Side-chain substitutions in a minibinder against a DUF1792 protein

A phenylalanine projects from a helix of the DUF1792 domain-containing protein of Limosilactobacillus, in a site formed by helices and a short polar loop. This site was the target of a 69-residue minibinder. All structures and binding effects described here were computed, not measured, and may be mistaken.

Target sequence: MVKQIIKSRIGQFFIRLVSGFLFIPYYIYAKRMNLRILDASKTVEYILNNNISVGRIGDGEFNIMFSDKSIGFQKASSKLKNELINLNANNNFLLALPHGLETTREYNIKTKVFWWRYVTFNHKFLIHYSENHGGEFLDTNFSRVVTEFKNKEAIDKVIKNVCRIWKNRNVIIIEGKFTRFGMNNDLLDNAKSVNRIIAPAENAYSKIDEIYKKTCEIASNIENPIIIISLGPTATILSYRLSPKYQSIDIGHFDLQYEYLRRGYYHKVSINDRYDNEMKNGNKVKKNVDKYYKDQIRVVIE

Starting binder sequence: MKETVKELEKLYSEAEKKVKATKNYKEKNEIKKDAMDEGAIIAVMAVLNGESPKVLLVHLKLTYKLADS

Folding the sequences together gives this model.
Amino acid sequence: MVKQIIKSRIGQFFIRLVSGFLFIPYYIYAKRMNLRILDASKTVEYILNNNISVGRIGDGEFNIMFSDKSIGFQKASSKLKNELINLNANNNFLLALPHGLETTREYNIKTKVFWWRYVTFNHKFLIHYSENHGGEFLDTNFSRVVTEFKNKEAIDKVIKNVCRIWKNRNVIIIEGKFTRFGMNNDLLDNAKSVNRIIAPAENAYSKIDEIYKKTCEIASNIENPIIIISLGPTATILSYRLSPKYQSIDIGHFDLQYEYLRRGYYHKVSINDRYDNEMKNGNKVKKNVDKYYKDQIRVVIE
Amino acid sequence: MKETVKELEKLYSEAEKKVKATKNYKEKNEIKKDAMDEGAIIAVMAVLNGESPKVLLVHLKLTYKLADS
């Protein structure tokens, strides 16, 4: 009976309403973390005005770091986890954290409740993380504003400015096999050139040394490239590793956010519509978009 | 009201035992989430049936304790 109510729309409404009281412990823990995180607008402005590389830590990356808290920092097999934990800013690289660790003021209600719960339930690890990582951070959510922010004018401004990051630049995209950043839309139209490195869709970290090596080989033949990485937690580490040589931006799932906005949505919509359209329109995509996309691929890493 | 509080206390005590017995961090978070969701519905239904709104405070207090575990 209660489990059936939990699944209902009315049950979810009441669960969300009661979850509003988690703002109190959230506020206390956010104050204790005392993190200084630029908002999304200032994050993008900083990237536009500085030749800096950016790695993103989201809840997914934190979950990887949490998974070995009781045993994990000493495990050699957890190389990705240890690299994430040990990331720090330097002259060429800034780390982004979710702005929701400091405040949820900009977020819509659903996203506020998510961060109130997430911080409350993970406060011990998050406070420990904040004690070992200081300084000023960029906002991880700069690439996710369409589905997370409440103010539509703020969303439009951030999206417009993110698109300026690669304006008139020679772009190298590092992406998973099915990411297809900018395919069938105008996201990359203002780039000078586009070169794609296709990484494995799953477990890309196992190939990170090869991805790094191939990226450097390709970048060495390109004048002043900017590297845009959409590859989950591997992107966070790659942006750091590339930062001494090239500006690299962990862009997250910005292409999906752009597609939601283009279609008039401010929430996640089924990928099935986009995926089904690609399957059903295969000849049309193959005719115009498959050629451009295929012509941009420089290497495929399996 | 006393029976509702006992039900909430039992729910959260069982959740705390499961959290302590589980090594997988994702499973710990799911156990906490499920307990909070169930506790929220129990407390709301009690208020809708005429019990004191204080059961919501009991639910929140138990949620805070579970978050610390």

In the starting model, that phenylalanine, target Phe121, lay among Lys32 and Met36 of the binder's second helix and Thr63 and Ala67 of its third. The second helix continued along the target's N-terminal region. Each step below was made on the baseline, meaning the best design so far, and compared with it. Substitutions were carried forward only when they improved on the baseline.

The first step was Val44Asp, in the binder's second helix, and predicted affinity fell. Valine had rested against target Phe14, whereas the aspartate variant could not be placed reliably on the target. A carboxylate is costly to remove from water, and an aromatic ring probably offered little in return.

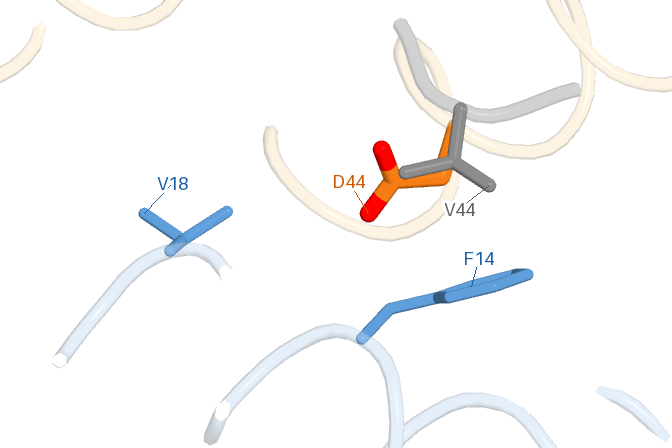
Val44Asp beside target Phe14 and Val18, with the old side chain in gray, the new one in orange and target residues in blue. In every panel, a dashed line is a polar contact in that particular model; a bond that most other predictions lack is treated as absent in the text.

Ala67Gln, in the third helix, ranked worse. The alanine methyl group had fitted against target Thr120 and Phe121, and with glutamine the binding arrangement became uncertain. There may have been too little room for a longer, polar side chain.

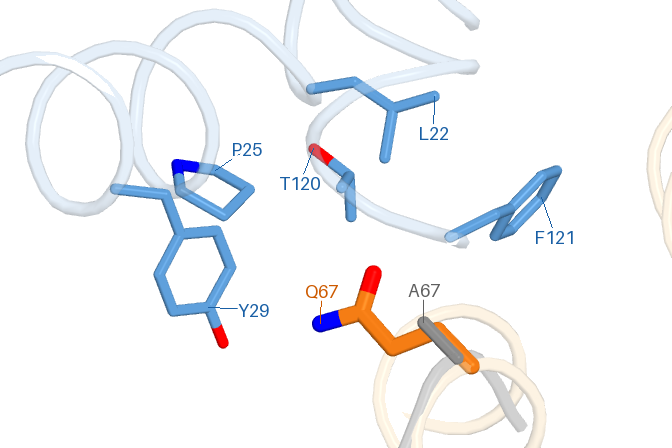
Ala67Gln with target Leu22, Pro25, Tyr29, Thr120 and Phe121.

Leu60Asp, in the same helix, underperformed in silico. Leucine had covered target Phe21, and no dependable complex emerged for the variant. The likely cause was the exchange of a hydrophobic contact for a charge beside a nonpolar ring.

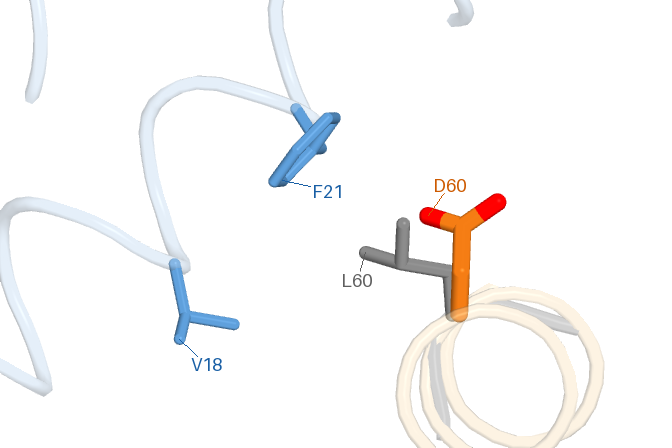
Leu60Asp, overlaid on the earlier design's pose, near target Val18 and Phe21.

With Lys26Val, near the start of the second helix, predicted affinity rose. Lysine had made no lasting contact with the target, but valine settled against target Asn63. Elsewhere, binder Lys33 reached target Phe121, and binder Asp68 formed a hydrogen bond to target Tyr29. A compact side chain may have let this end of the helix seat more closely. The variant became the baseline.

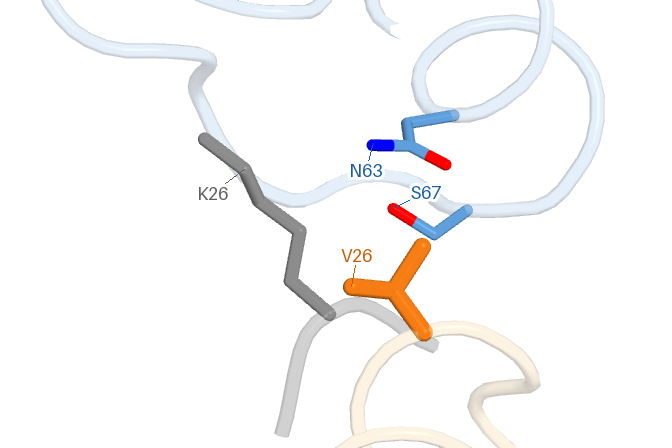
Lys26Val beside target Asn63 and Ser67.

Asp37Ile, midway along the second helix, ranked far worse. Aspartate had formed a salt bridge with target Arg117 while touching target Ile6 and Ile15, and the variant had no well-defined position on the target. Isoleucine might have suited the nonpolar neighbors, so the result suggested that the charge pair mattered more.

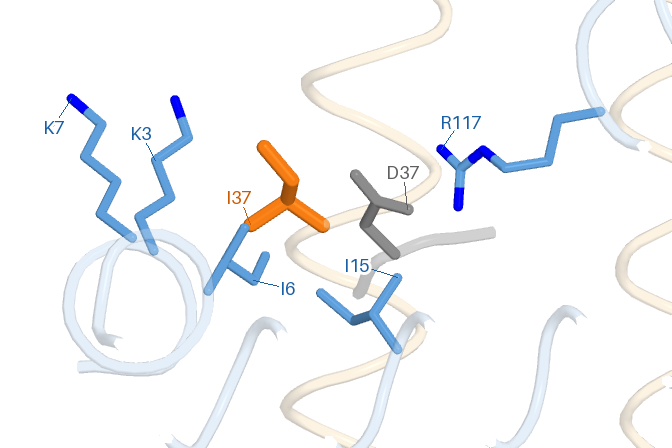
Asp37Ile, superimposed on the earlier design's pose, with target Ile6, Ile15 and Arg117.

The next step, Glu27Asp in the second helix, lowered predicted affinity sharply. Glutamate had no consistent partner on the target, yet shortening it by one methylene group left the complex uncertain. The contacts did not explain this, although aspartate's weaker tendency to form helices may have contributed.

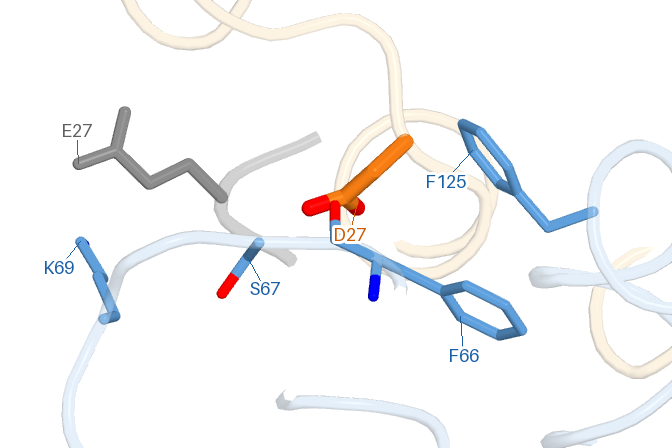
Glu27Asp, placed on the earlier design's pose, near target Phe66, Ser67, Lys69 and Phe125.

Asn24Asp, in the loop before the second helix, outperformed the baseline in silico. Asparagine had only grazed the target loop of Ser67, Asp68 and Lys69. Aspartate lay against target Ser67 and Lys69 and made hydrogen bonds to Ser67 and the backbone of target Asp68. Binder Tyr25 and Asn29 gained hydrogen bonds to the target backbone at Asn122 and Phe121, respectively, while binder Asp68 lost its bond to target Tyr29. The carboxylate, a strong hydrogen-bond acceptor, apparently anchored the loop, and it was carried forward.

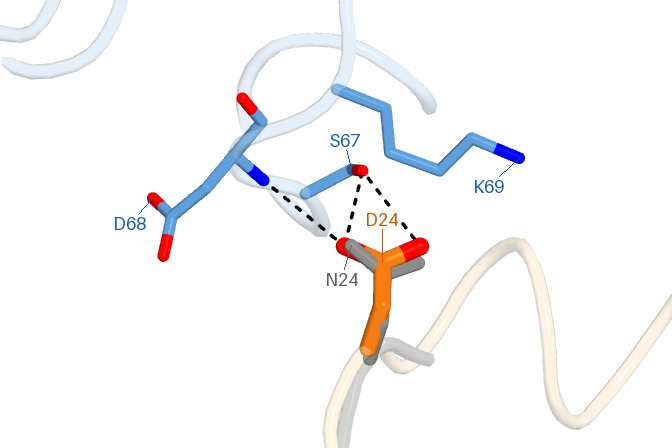
Asn24Asp beside target Ser67, Asp68 and Lys69.

Tyr25Glu/Val26Ser/Ala40Pro, all in the second helix, ranked far worse. On the target, the tyrosine had engaged Phe66, Asn122 and Phe125, the valine Asn63 and Ser67, and the alanine Val18. No reliable arrangement remained. Loss of nonpolar surface and distortion of the helix by proline were both plausible causes, but their effects could not be separated.

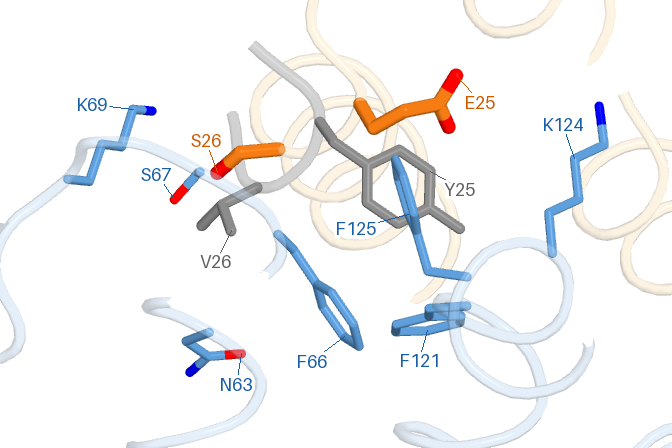
Tyr25Glu/Val26Ser with target Asn63, Phe66, Ser67 and Phe125.

Predicted affinity also fell steeply with Met36Leu/Ile41Leu/Leu48Met, along the same helix. Binder residue 36 kept target Phe121 but exchanged Ser19 and Leu22 for Arg117. Binder residue 41 lost target Val2 and Gly11 and gained Ile6, while residue 48 stayed on target Phe14. Binder Tyr25, Asn29 and Lys33 also lost interactions at target Phe121 and Asn122. The interface seemed to have loosened, though no single substitution could be blamed.

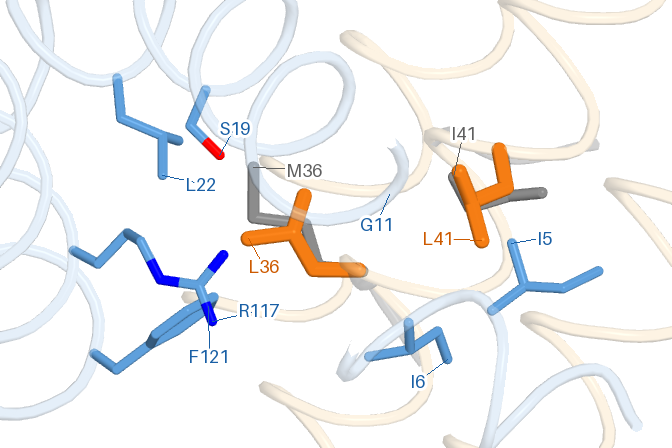
Met36Leu/Ile41Leu with target Ile5, Ile6, Gly11, Ser19, Leu22, Arg117 and Phe121.

Ala40Val, in the second helix, ranked about the same as the baseline. Alanine had touched only target Val18, whereas valine also reached Phe14 and Ile15. Binder Leu48, however, came away from target Phe14, perhaps offsetting the gain. Alanine was retained.

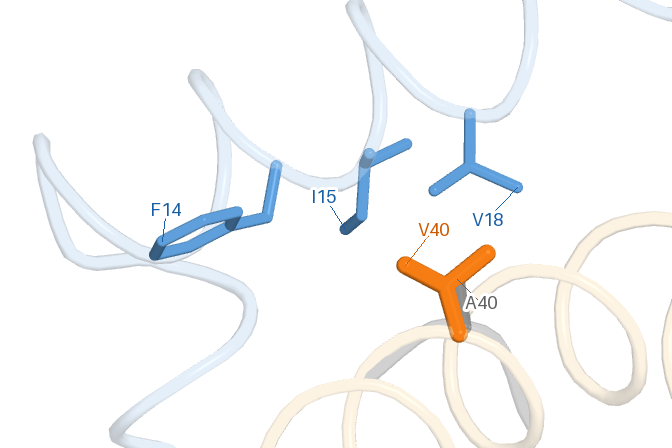
Ala40Val among target Phe14, Ile15 and Val18.

On its own, Ile41Leu underperformed in silico. Leucine preserved the contacts with target Ile5, Gly11 and Ile15 but traded Val2 for Ile6, and binder Asp68 regained its hydrogen bond to target Tyr29. Because the two side chains are isomers, the loss probably reflected shape, though the contacts gave no clear cause.

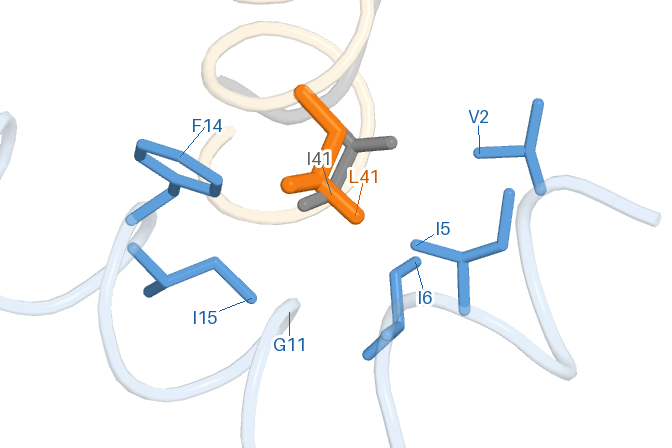
Ile41Leu with target Val2, Ile5, Ile6, Gly11 and Ile15.

Met36His, in the middle of the second helix, raised predicted affinity. Histidine maintained methionine's contacts with target Ser19, Leu22 and Phe121 and added a hydrogen bond to Arg117, so its ring appeared to suit a partly polar spot. In the third helix, binder Leu56 met target Phe21, binder Ala67 met target Thr120, and binder Tyr64 gave up target Leu22 and a bond to the Phe21 backbone for contact with Tyr29. His36 joined the baseline.

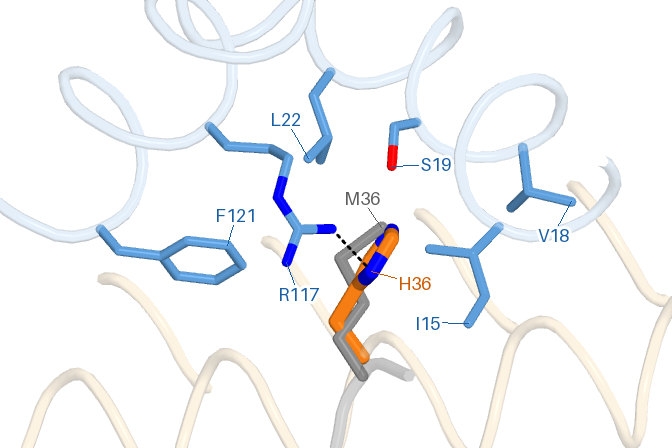
Met36His with target Ser19, Leu22, Arg117 and Phe121.

Asp24Leu, in the binder loop, ranked far worse. Leucine could not reproduce aspartate's side-chain hydrogen bonds to target Ser67 and the backbone of target Asp68, and the variant found no convincing placement. Together with the asparagine comparison, this pointed to a preference for the carboxylate.

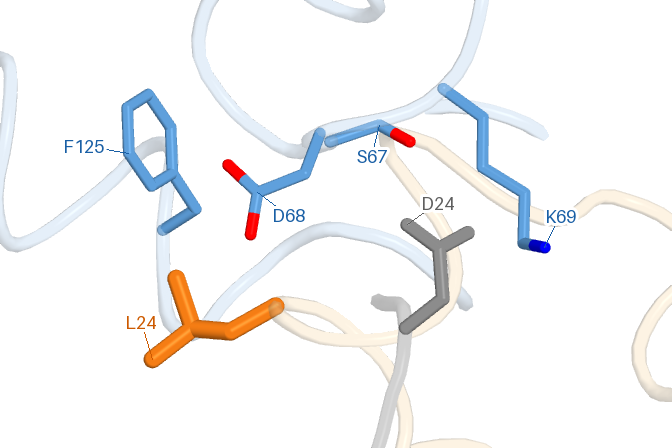
Asp24Leu, overlaid on the earlier design's pose, beside target Ser67, Asp68 and Lys69.

A large fall in predicted affinity followed Val44Asn. Asparagine still lay against target Phe14, which binder Ile41 now touched as well, but the third helix lost its recent contacts through Leu56, Tyr64 and Ala67 to target Phe21, Tyr29 and Thr120. Since both aspartate and neutral asparagine fared poorly here, polarity was a likelier problem than charge alone.

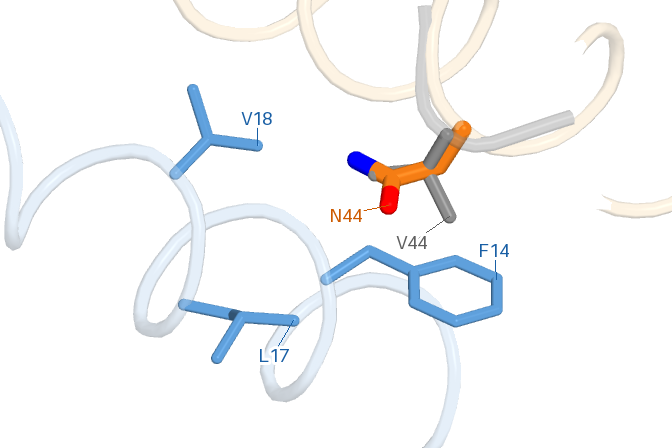
Val44Asn beside target Phe14, Leu17 and Val18.

Asn29Ala/Lys32Ala/Ile41Leu, in the second helix, ranked better and became the baseline. Binder Ala29 touched target Phe121 and Asn122 without the former hydrogen bond to Asn122, and Ala32 stayed against Phe121 as lysine had. Binder Leu41 added target Ile6, this time without giving up Val2. Binder Val26 reached target Phe66, and binder Tyr64 recovered its bond to the target Phe21 backbone. Against these gains, binder Asp24 and Glu27 left target Lys69, binder Tyr25 lost packing against target Asn122, and Asp24 approached the like charge of target Asp68. Ile41Leu alone had been unfavorable on an earlier baseline, so the small, helix-favoring alanines may have helped, but the gain could be assigned only to the combination.

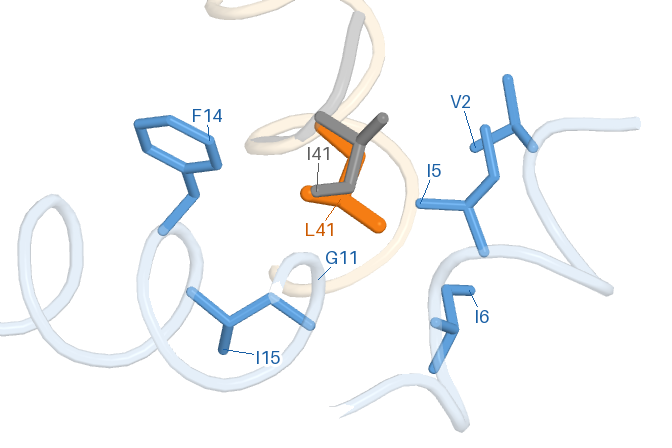
Ile41Leu among target Val2, Ile5, Ile6, Gly11, Phe14 and Ile15.

Ala40Ile underperformed this baseline in silico. Isoleucine added target Ile15 to the Val18 contact, and binder Leu56 also reached Val18. However, neighboring binder Leu41 lost target Val2, Gly11 and Ile15, as though the extra bulk had propped the helix away.

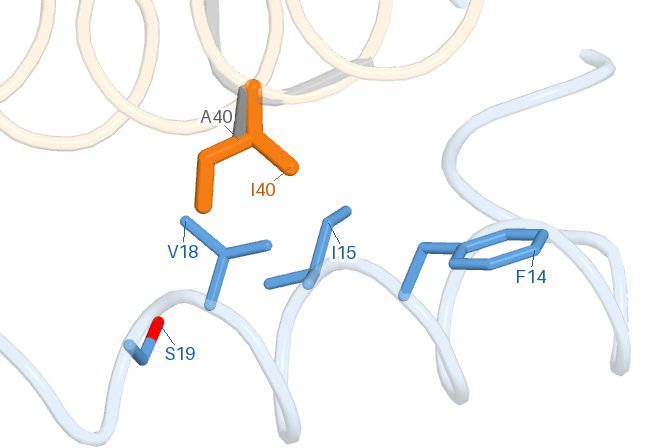
Ala40Ile with target Phe14, Ile15, Val18 and Ser19.

With Ala40Leu, predicted affinity fell sharply. Leucine touched only target Val18, as alanine had, while binder His36 lost target Ser19 and binder Leu41 lost target Ile6 and Gly11. The position seemed to have room for valine at most, although valine had been tested on a different baseline.

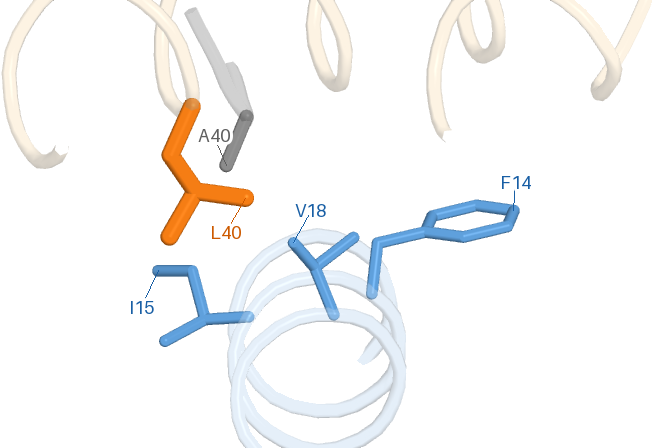
Ala40Leu beside target Phe14, Ile15 and Val18.

The best design overall carried Asn24Asp/Lys26Val/Asn29Ala/Lys32Ala/Met36His/Ile41Leu. It ranked far better than the start, and its interface was modelled with confidence.

Final binder sequence: MKETVKELEKLYSEAEKKVKATKDYVEKAEIAKDAHDEGALIAVMAVLNGESPKVLLVHLKLTYKLADS

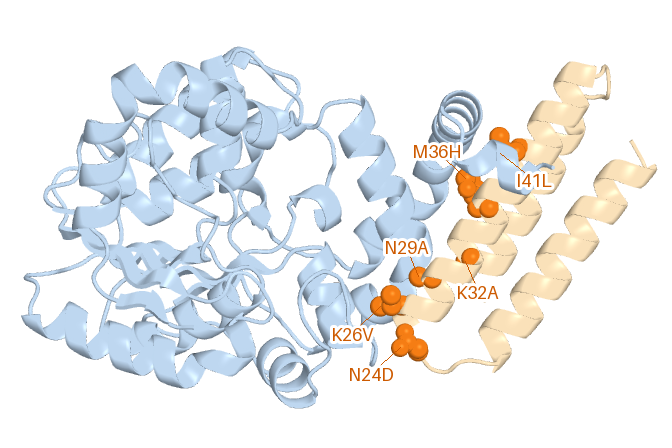
The final complex, with the target in pale blue, the binder in pale orange and side chains that differ from the start as orange spheres.

The predictions favored a binder that surrounded target Phe121, with histidine at position 36, threonine at 63 and alanines at 29, 32 and 67, although Ala29 and Ala32 were tested only in combination. The hydrogen bond from His36 was absent in the final model, so its packing may have mattered as much. Along the target's N-terminal region they favored nonpolar binder side chains: Val44 on target Phe14, Leu60 on target Phe21, a small residue at 40 against target Val18, and leucine or isoleucine at 41, depending on context. At the other end, binder Tyr25 and Val26 covered target Phe66. Aspartate was preferred where it had a defined partner, at binder position 37 for target Arg117 and at 24 for the target loop around Ser67.

The predictions disfavored replacing either aspartate with a hydrophobic residue, placing polar side chains at binder positions 44, 60 or 67, enlarging position 40 beyond valine, and shortening binder Glu27 to aspartate.